Side-chain choices in a minibinder for a thioredoxin domain

The target was a thioredoxin domain-containing protein from Neisseriaceae.

Target sequence: MKKALFSIFIGLAASLANAGDFVNHINNKAQDIPQTHVQIINFWAAWCKPCRKEMPDMSKWYTQIGKKQKVGMVGIAIDSPENVSQFLKQVPVKYPILRYTGTNSRAMMSQFGNQIGGLPYTVIRAPKCAYEEKIVGELTFDRLNQAVQKAQSSCSK

Starting binder sequence: SRREALEEYRSILREIRERLRAGAPFSEPEENYARQLYEFIRELRARGVERELTREIVRILEDILRLMEEAKARA

Backbone model:
């Protein structure tokens, strides 16, 4: 806070990026994106077939690596509570799931750089290092790991 | 790329259309997604972006929205 006017602008942009209407799927309470050094923000829906394909790999990566390294990760679902619950019975994941509760998911995702609004879409960022990578489409364990390693090294000097 | 992203969306939208043709239910967020994508892809088409691909995607989205409206009218 003390001082960098650039930090103020970065903080305002981060606030806009976190201004989405998100609730935690488990307790339905408002919840923002984790404020960890490296953040993974994955947008998905139960009706999205490639989302279903990538999520087990992402969960495996999170339990084996990301959680131990204190990487904050959320999956933001663009779907109804019922569909999300039914999906997670079949495809359980170990990272937190939030639901978008607003009515304009394309506009919300464009604030995270997803101009077209497609799914799956993943942002990997280190905001304090001004690092952001945007990944359209299906991820694998290895691709996610490589992207996170790059984010972690972006200003850890 | 934009073309690769549009091709991915076409595949997903074809799958949504098939589920709706088979009578599967849909969620309000799914309907909102389809309407918002329709308006955006129509804008891309009007600007001449990826002409053949965006024209095809608009037609798929028109089918989806029509099927959703028909399903609601029967409810």
């Amino acid at each position: 806070m003390k001082k960098a006017l650039f930090s103020i602008f970065i903080g305002l942009a981060a606030s806009l990026a976190n201004a989405g209407d998100f609730v935690n799927h488990i307790n339905n309470k408002a919840q923002d994106i984790p404020q960890t050094h490296v953040q993974i923000i994955n947008f998905w829906a139960a009706w999205c077939k490639p989302c279903r394909k990538e999520m087990p790999d992402m969960s495996k990566w999170y339990t084996q690596i990301g959680k131990k390294q204190k990487v904050g990760m959320v999956g933001i679902a663009i779907d109804s509570p019922e569909n999300v619950s039914q999906f997670l019975k079949q495809v359980p994941v170990k990272y937190p799931i939030l639901r978008y509760t607003g009515t304009n998911s394309r506009a919300m995702m464009s604030q995270f750089g997803n101009q077209i609004g497609g799914l799956p879409y993943t942002v990997i960022r280190a905001p304090k290092c001004a690092y952001e990578e945007k990944i359209v489409g299906e991820l694998t364990f290895d691709r996610l790991n490589q992207a996170v390693q790059k984010a972690q090294s972006s200003c850890s000097k | 790329s934009r073309r690769e992203a549009l091709e991915e969306y076409r595949s997903i939208l074809r799958e949504i259309r098939e589920r709706l043709r088979a009578g599967a239910p849909f969620s309000e967020p799914e309907e909102n997604y389809a309407r918002q994508l329709y308006e955006f892809i129509r804008e891309l088409r009007a600007r001449g972006v990826e002409r053949e691909l965006t024209r095809e995607i608009v037609r798929i989205l028109e089918d989806i929205l029509r099927l959703m409206e028909e399903a609601k009218a029967r409810a």

Every structure here was modelled, and every verdict on binding is a prediction drawn from those models, not a measurement.

The first step made the edit P29A, and the variant ranked far worse than its parent, the starting design. P29, in the binder's second helix, had rested against target D79 and S80. With alanine, the binder could not be placed reliably on the target. The proline ring may have supplied both a close fit and a rigid local backbone.

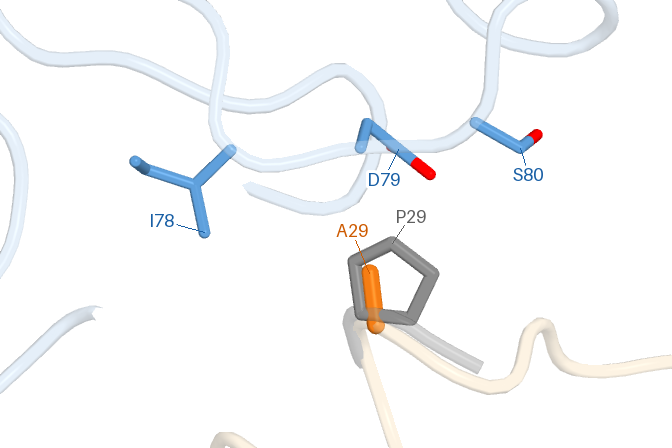
P29A overlaid on the parent's pose near target I78, D79 and S80, with the old side chain gray, the new one orange and target residues blue. Each close-up shows one of several predicted models, with close polar atoms joined by dashes; only those that persist from model to model count as bonds in the text.

Step 2 tried S27Y, and the modelled interaction became much weaker. The binder's loop residue S27 had formed a hydrogen bond with target D79, whereas the variant had no convincing binding mode. Tyrosine also has a hydroxyl, but probably held it too far from the backbone to replace serine.

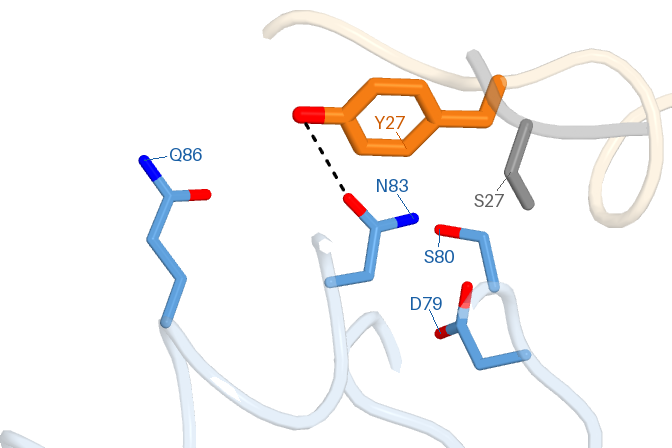
S27Y beside target D79, S80 and N83.

With L37E, step 3 improved the ranking. L37, in the binder's second helix, had only grazed target I116, while glutamate formed a salt bridge with target R106. A little-used hydrophobic side chain thus gave way to a complementary charge, the likely source of the gain. Binder I12 and R19 also picked up contacts with target L119 and W47, respectively. This variant became the parent.

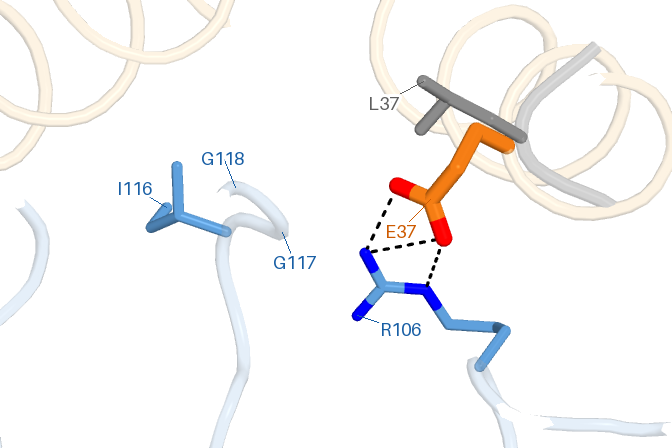
L37E with target R106, I116 and G117.

Step 4 combined E30I and F40W in the second helix and ranked far worse. Binder I30 kept the contact with target W47 and added D79. Binder W40 stayed against target R106 and Q115 and hydrogen-bonded to the Q115 backbone, but lost I116. Further contacts appeared elsewhere, so the contacts did not readily explain the drop, and neither edit could be blamed alone.

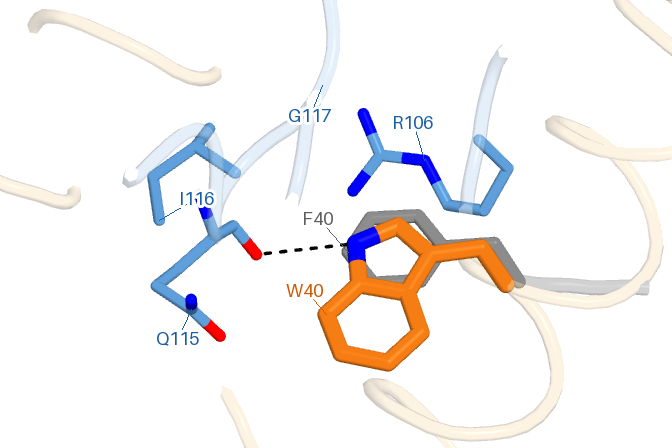
F40W with target R106, Q115 and I116.

F40D, in step 5, greatly weakened the modelled interaction. Binder F40 had lain against target R106, Q115 and I116, and no dependable complex emerged with aspartate. Despite the nearby arginine, a short acid apparently could not replace a broad nonpolar ring.

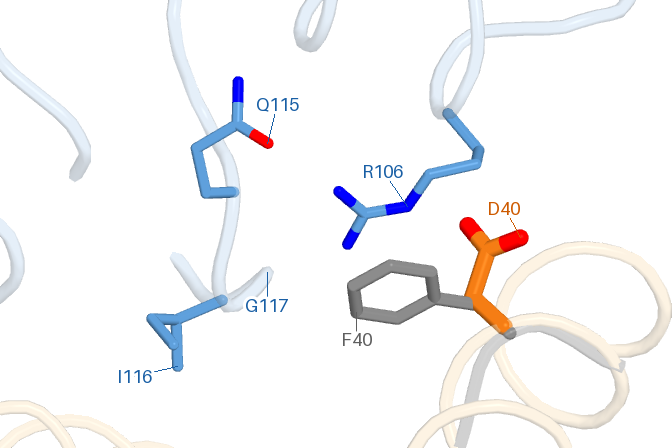
F40D overlaid on the parent's pose near target R106, Q115 and I116.

Step 6 introduced Y33W and left the ranking about level. Either ring at this second-helix position leaned on target W47, suggesting that both large aromatics suited the site. Binder Q36 gained a hydrogen bond to the backbone of target R106, while binder I12 lost touch with target L119. The parent was retained.

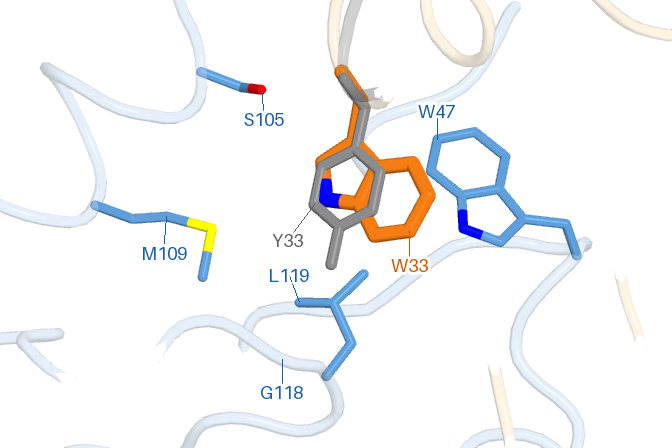
Y33W among target W47, M109 and L119.

The pair I16V and Y33I ranked far worse in step 7. Binder I16 and Y33 had met target W47 from the first and second helices, and the variant could not be positioned with confidence. Shrinking both side chains plausibly left the tryptophan poorly covered, although their effects were not separated.

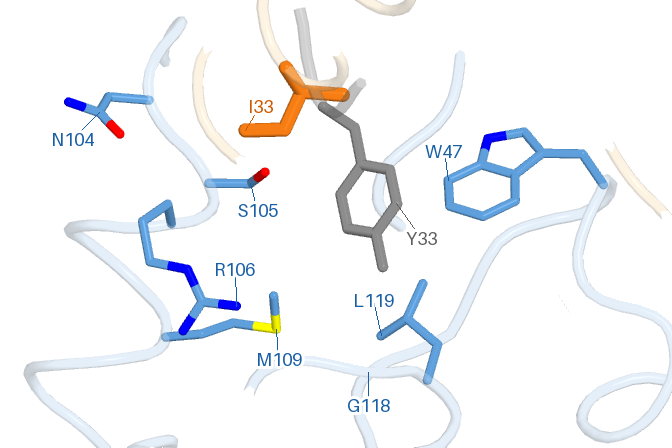
Y33I overlaid on the parent's pose near target W47, M109 and L119.

In step 8, L6W made the modelled interaction much stronger. Both leucine and tryptophan at this first-helix position touched target I116, and the only other difference was that binder F40 lost contact with target Q115. The larger ring may have covered I116 more fully, but the contacts alone did not account for so large a gain. L6W joined L37E in the parent.

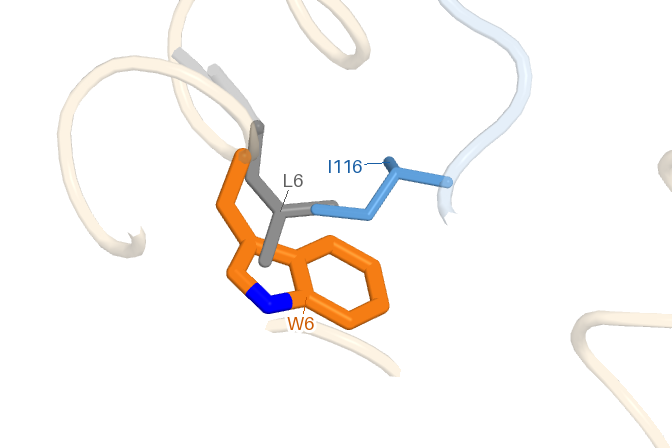
L6W next to target I116.

Step 9 paired I12L with E15D in the first helix, and the design ranked better. Binder I12 had touched target P50 and L119; leucine left P50 and settled among W47, C48, G118 and L119. Binder E15 had only brushed target K49 in the parent, whereas aspartate lay against it and formed a salt bridge. Better nonpolar fit, a better-placed charge or both could have helped. Both edits were carried forward.

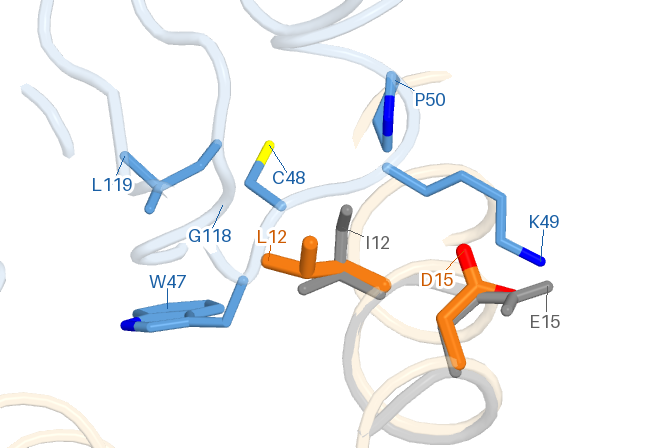
I12L and E15D with target W47, C48, K49, P50, G118 and L119.

E30D followed in step 10 and lowered the ranking sharply. Binder E30 had rested on target W47, and the aspartate variant yielded no trustworthy placement. Because the charge was unchanged, the loss probably reflected aspartate's shorter reach or its lower tendency to form a helix.

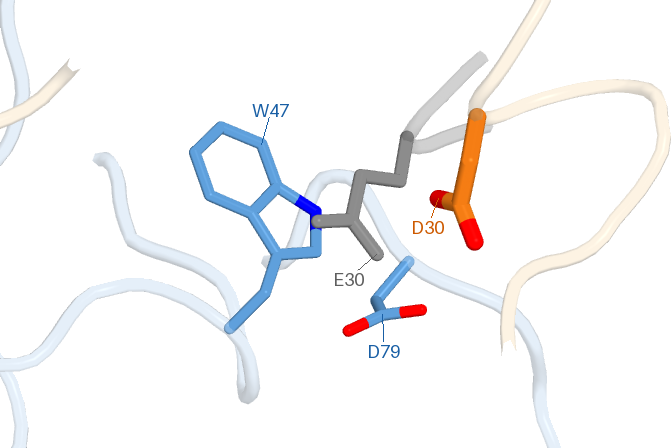
E30D overlaid on the parent's pose near target W47 and D79.

Step 11 made Y9I and P29K, giving a far weaker modelled interaction. Y9, in the binder's first helix, had covered target I116, G117 and G118, while binder P29 had touched target D79. The variant's position on the target was uncertain. The result agreed with the earlier cost of replacing the proline, but Y9I might also have contributed.

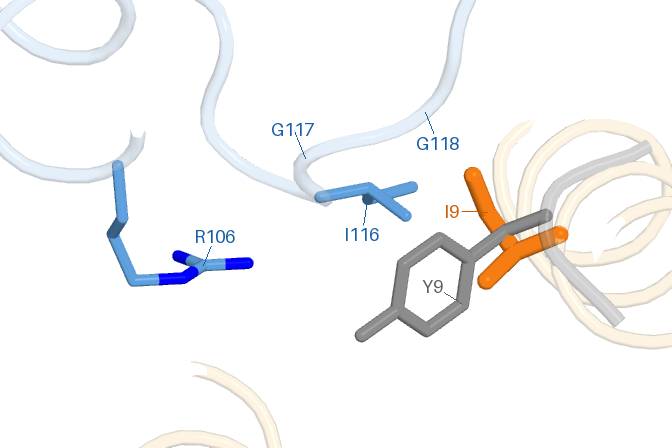
Y9I overlaid on the parent's pose near target I116, G117 and G118.

Together, S27R and Y33H ranked far below the parent in step 12. Binder S27 had hydrogen-bonded to target D79, and binder Y33 had touched target W47 while hydrogen-bonding to the G117 backbone. No reliable arrangement replaced these contacts. Arginine may have been too long for the first role, or histidine too small for the second.

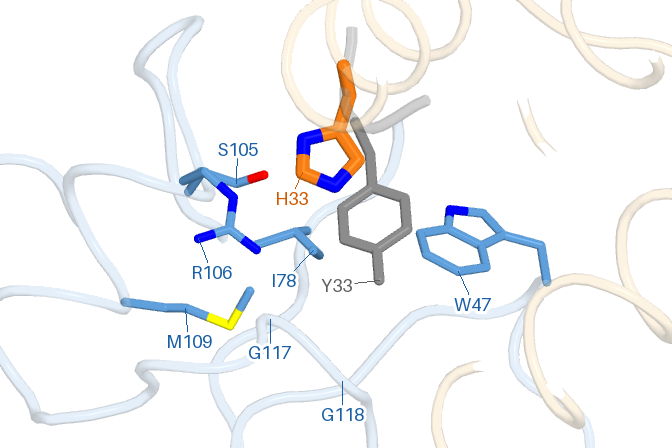
Y33H overlaid on the parent's pose near target W47, M109 and G117.

Step 13 tested N32Y, and the modelled interaction weakened greatly. N32, in the binder's second helix, had made only glancing contact with target T103, yet the tyrosine variant could not be placed with any certainty. So slight a contact did not explain the loss, though the site may have lacked room for a ring.

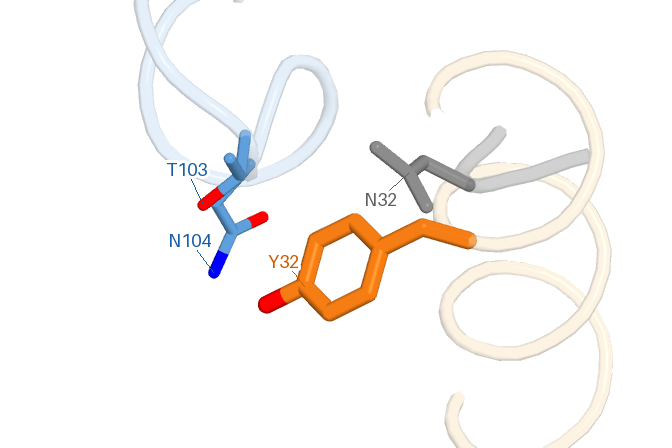
N32Y overlaid on the parent's pose near target T103 and N104.

R2L, D15A and E37D came together in step 14 and ranked much worse. Near the binder's N terminus, L2 sat against target I116, which arginine had scarcely reached. Binder D37 preserved the salt bridge to target R106, but binder A15 lost the one to target K49 and made no lasting contact. Binder Q36 also lost its hydrogen bond to the target R106 backbone. These polar losses may have mattered, but no edit was isolated.

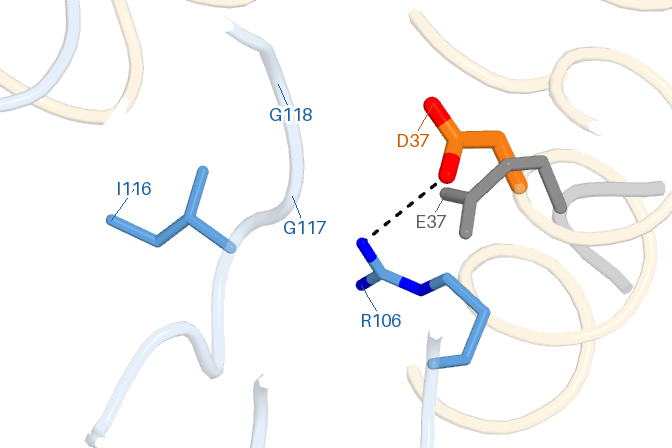
E37D with target R106, I116 and G117.

Step 15 made E8V, Y9L and R19E in the first helix, and the modelled interaction grew stronger. Binder E8 had hardly reached target G137, whereas valine fitted against G118, V136 and G137. Binder L9 kept target I116 and G118 but gave up G117. Binder R19 had touched target W47 and hydrogen-bonded to its backbone; glutamate instead formed a salt bridge with target K49, taking over that role from binder D15.

Elsewhere, binder A5 gained contact with target I116, and binder Y33 with target M109 and G117. Wider nonpolar coverage and the relocated charge pair were plausible causes, with the credit belonging to the set. All three edits entered the parent.

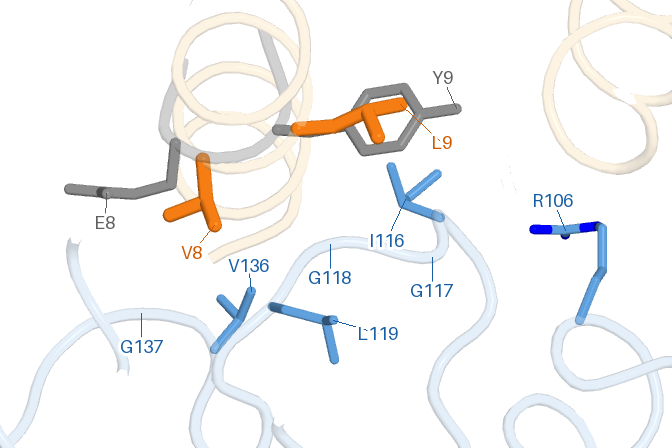
Y9L and E8V with target I116, G117, G118, V136 and G137.

After E37Y in step 16, the ranking was essentially unchanged. Tyrosine gave up the salt bridge and instead lay against target R106, M109, I116 and G117, while binder L12 lost contact with target G118. Broader packing seemed to compensate for the missing charge pair. The parent kept E37.

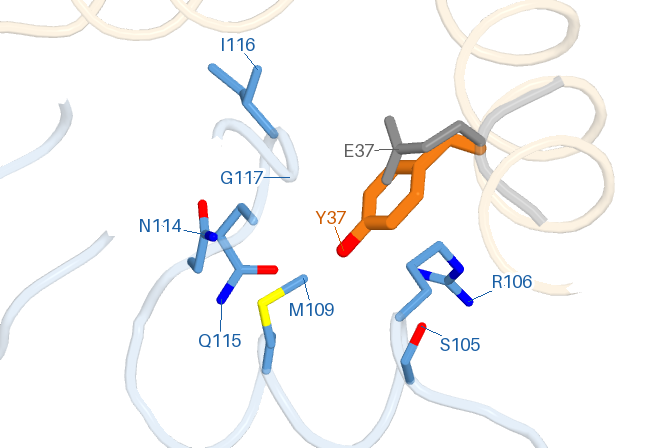
E37Y among target R106, M109, I116 and G117.

Step 17 applied W6L, and the variant ranked far worse. Binder W6 had rested on target I116, and the return to leucine left no well-defined complex. This agreed with step 8 and suggested that the large ring still mattered after the first helix had been reshaped.

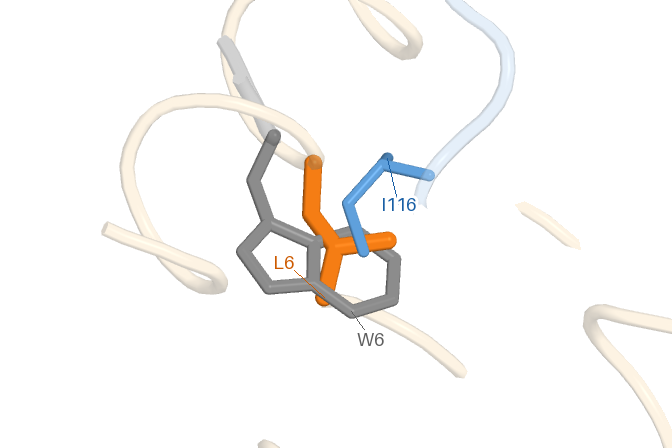
W6L overlaid on the parent's pose next to target I116.

The best design overall was the one from step 15, carrying L6W, E8V, Y9L, I12L, E15D, R19E and L37E. It ranked far better than the start, and its interface was predicted with confidence.

Final binder sequence: SRREAWEVLRSLLRDIREELRAGAPFSEPEENYARQEYEFIRELRARGVERELTREIVRILEDILRLMEEAKARA

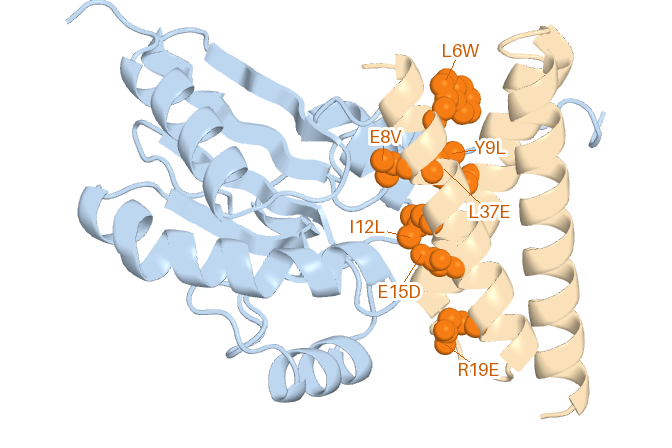
The whole final complex, with the target pale blue, the binder pale orange and side chains that differ from the start as orange spheres.

Against this target, the predictions favored a nonpolar face on the binder's first helix. Tryptophan at position 6, against target I116, had the clearest support. Binder V8, L9 and L12, each introduced alongside other edits, extended that face across target G118, L119 and V136. Target W47 was best surrounded by binder L12, I16, E30 and a large aromatic, tyrosine or tryptophan, at position 33.

Around this core, the predictions favored an acid at binder position 15 or 19 facing target K49, and binder S27 and P29 beside target D79. Near target R106, they preferred glutamate or tyrosine at binder position 37 and phenylalanine at 40. Binder Q36 hydrogen-bonded to the target backbone at T103, S105 and R106, though it was never varied.

The binder substitutions most clearly disfavored were leucine at 6, tyrosine at 27 or 32, alanine at 29, and aspartate at 30 or 40. Shrinking positions 16 and 33 together was also predicted to be costly.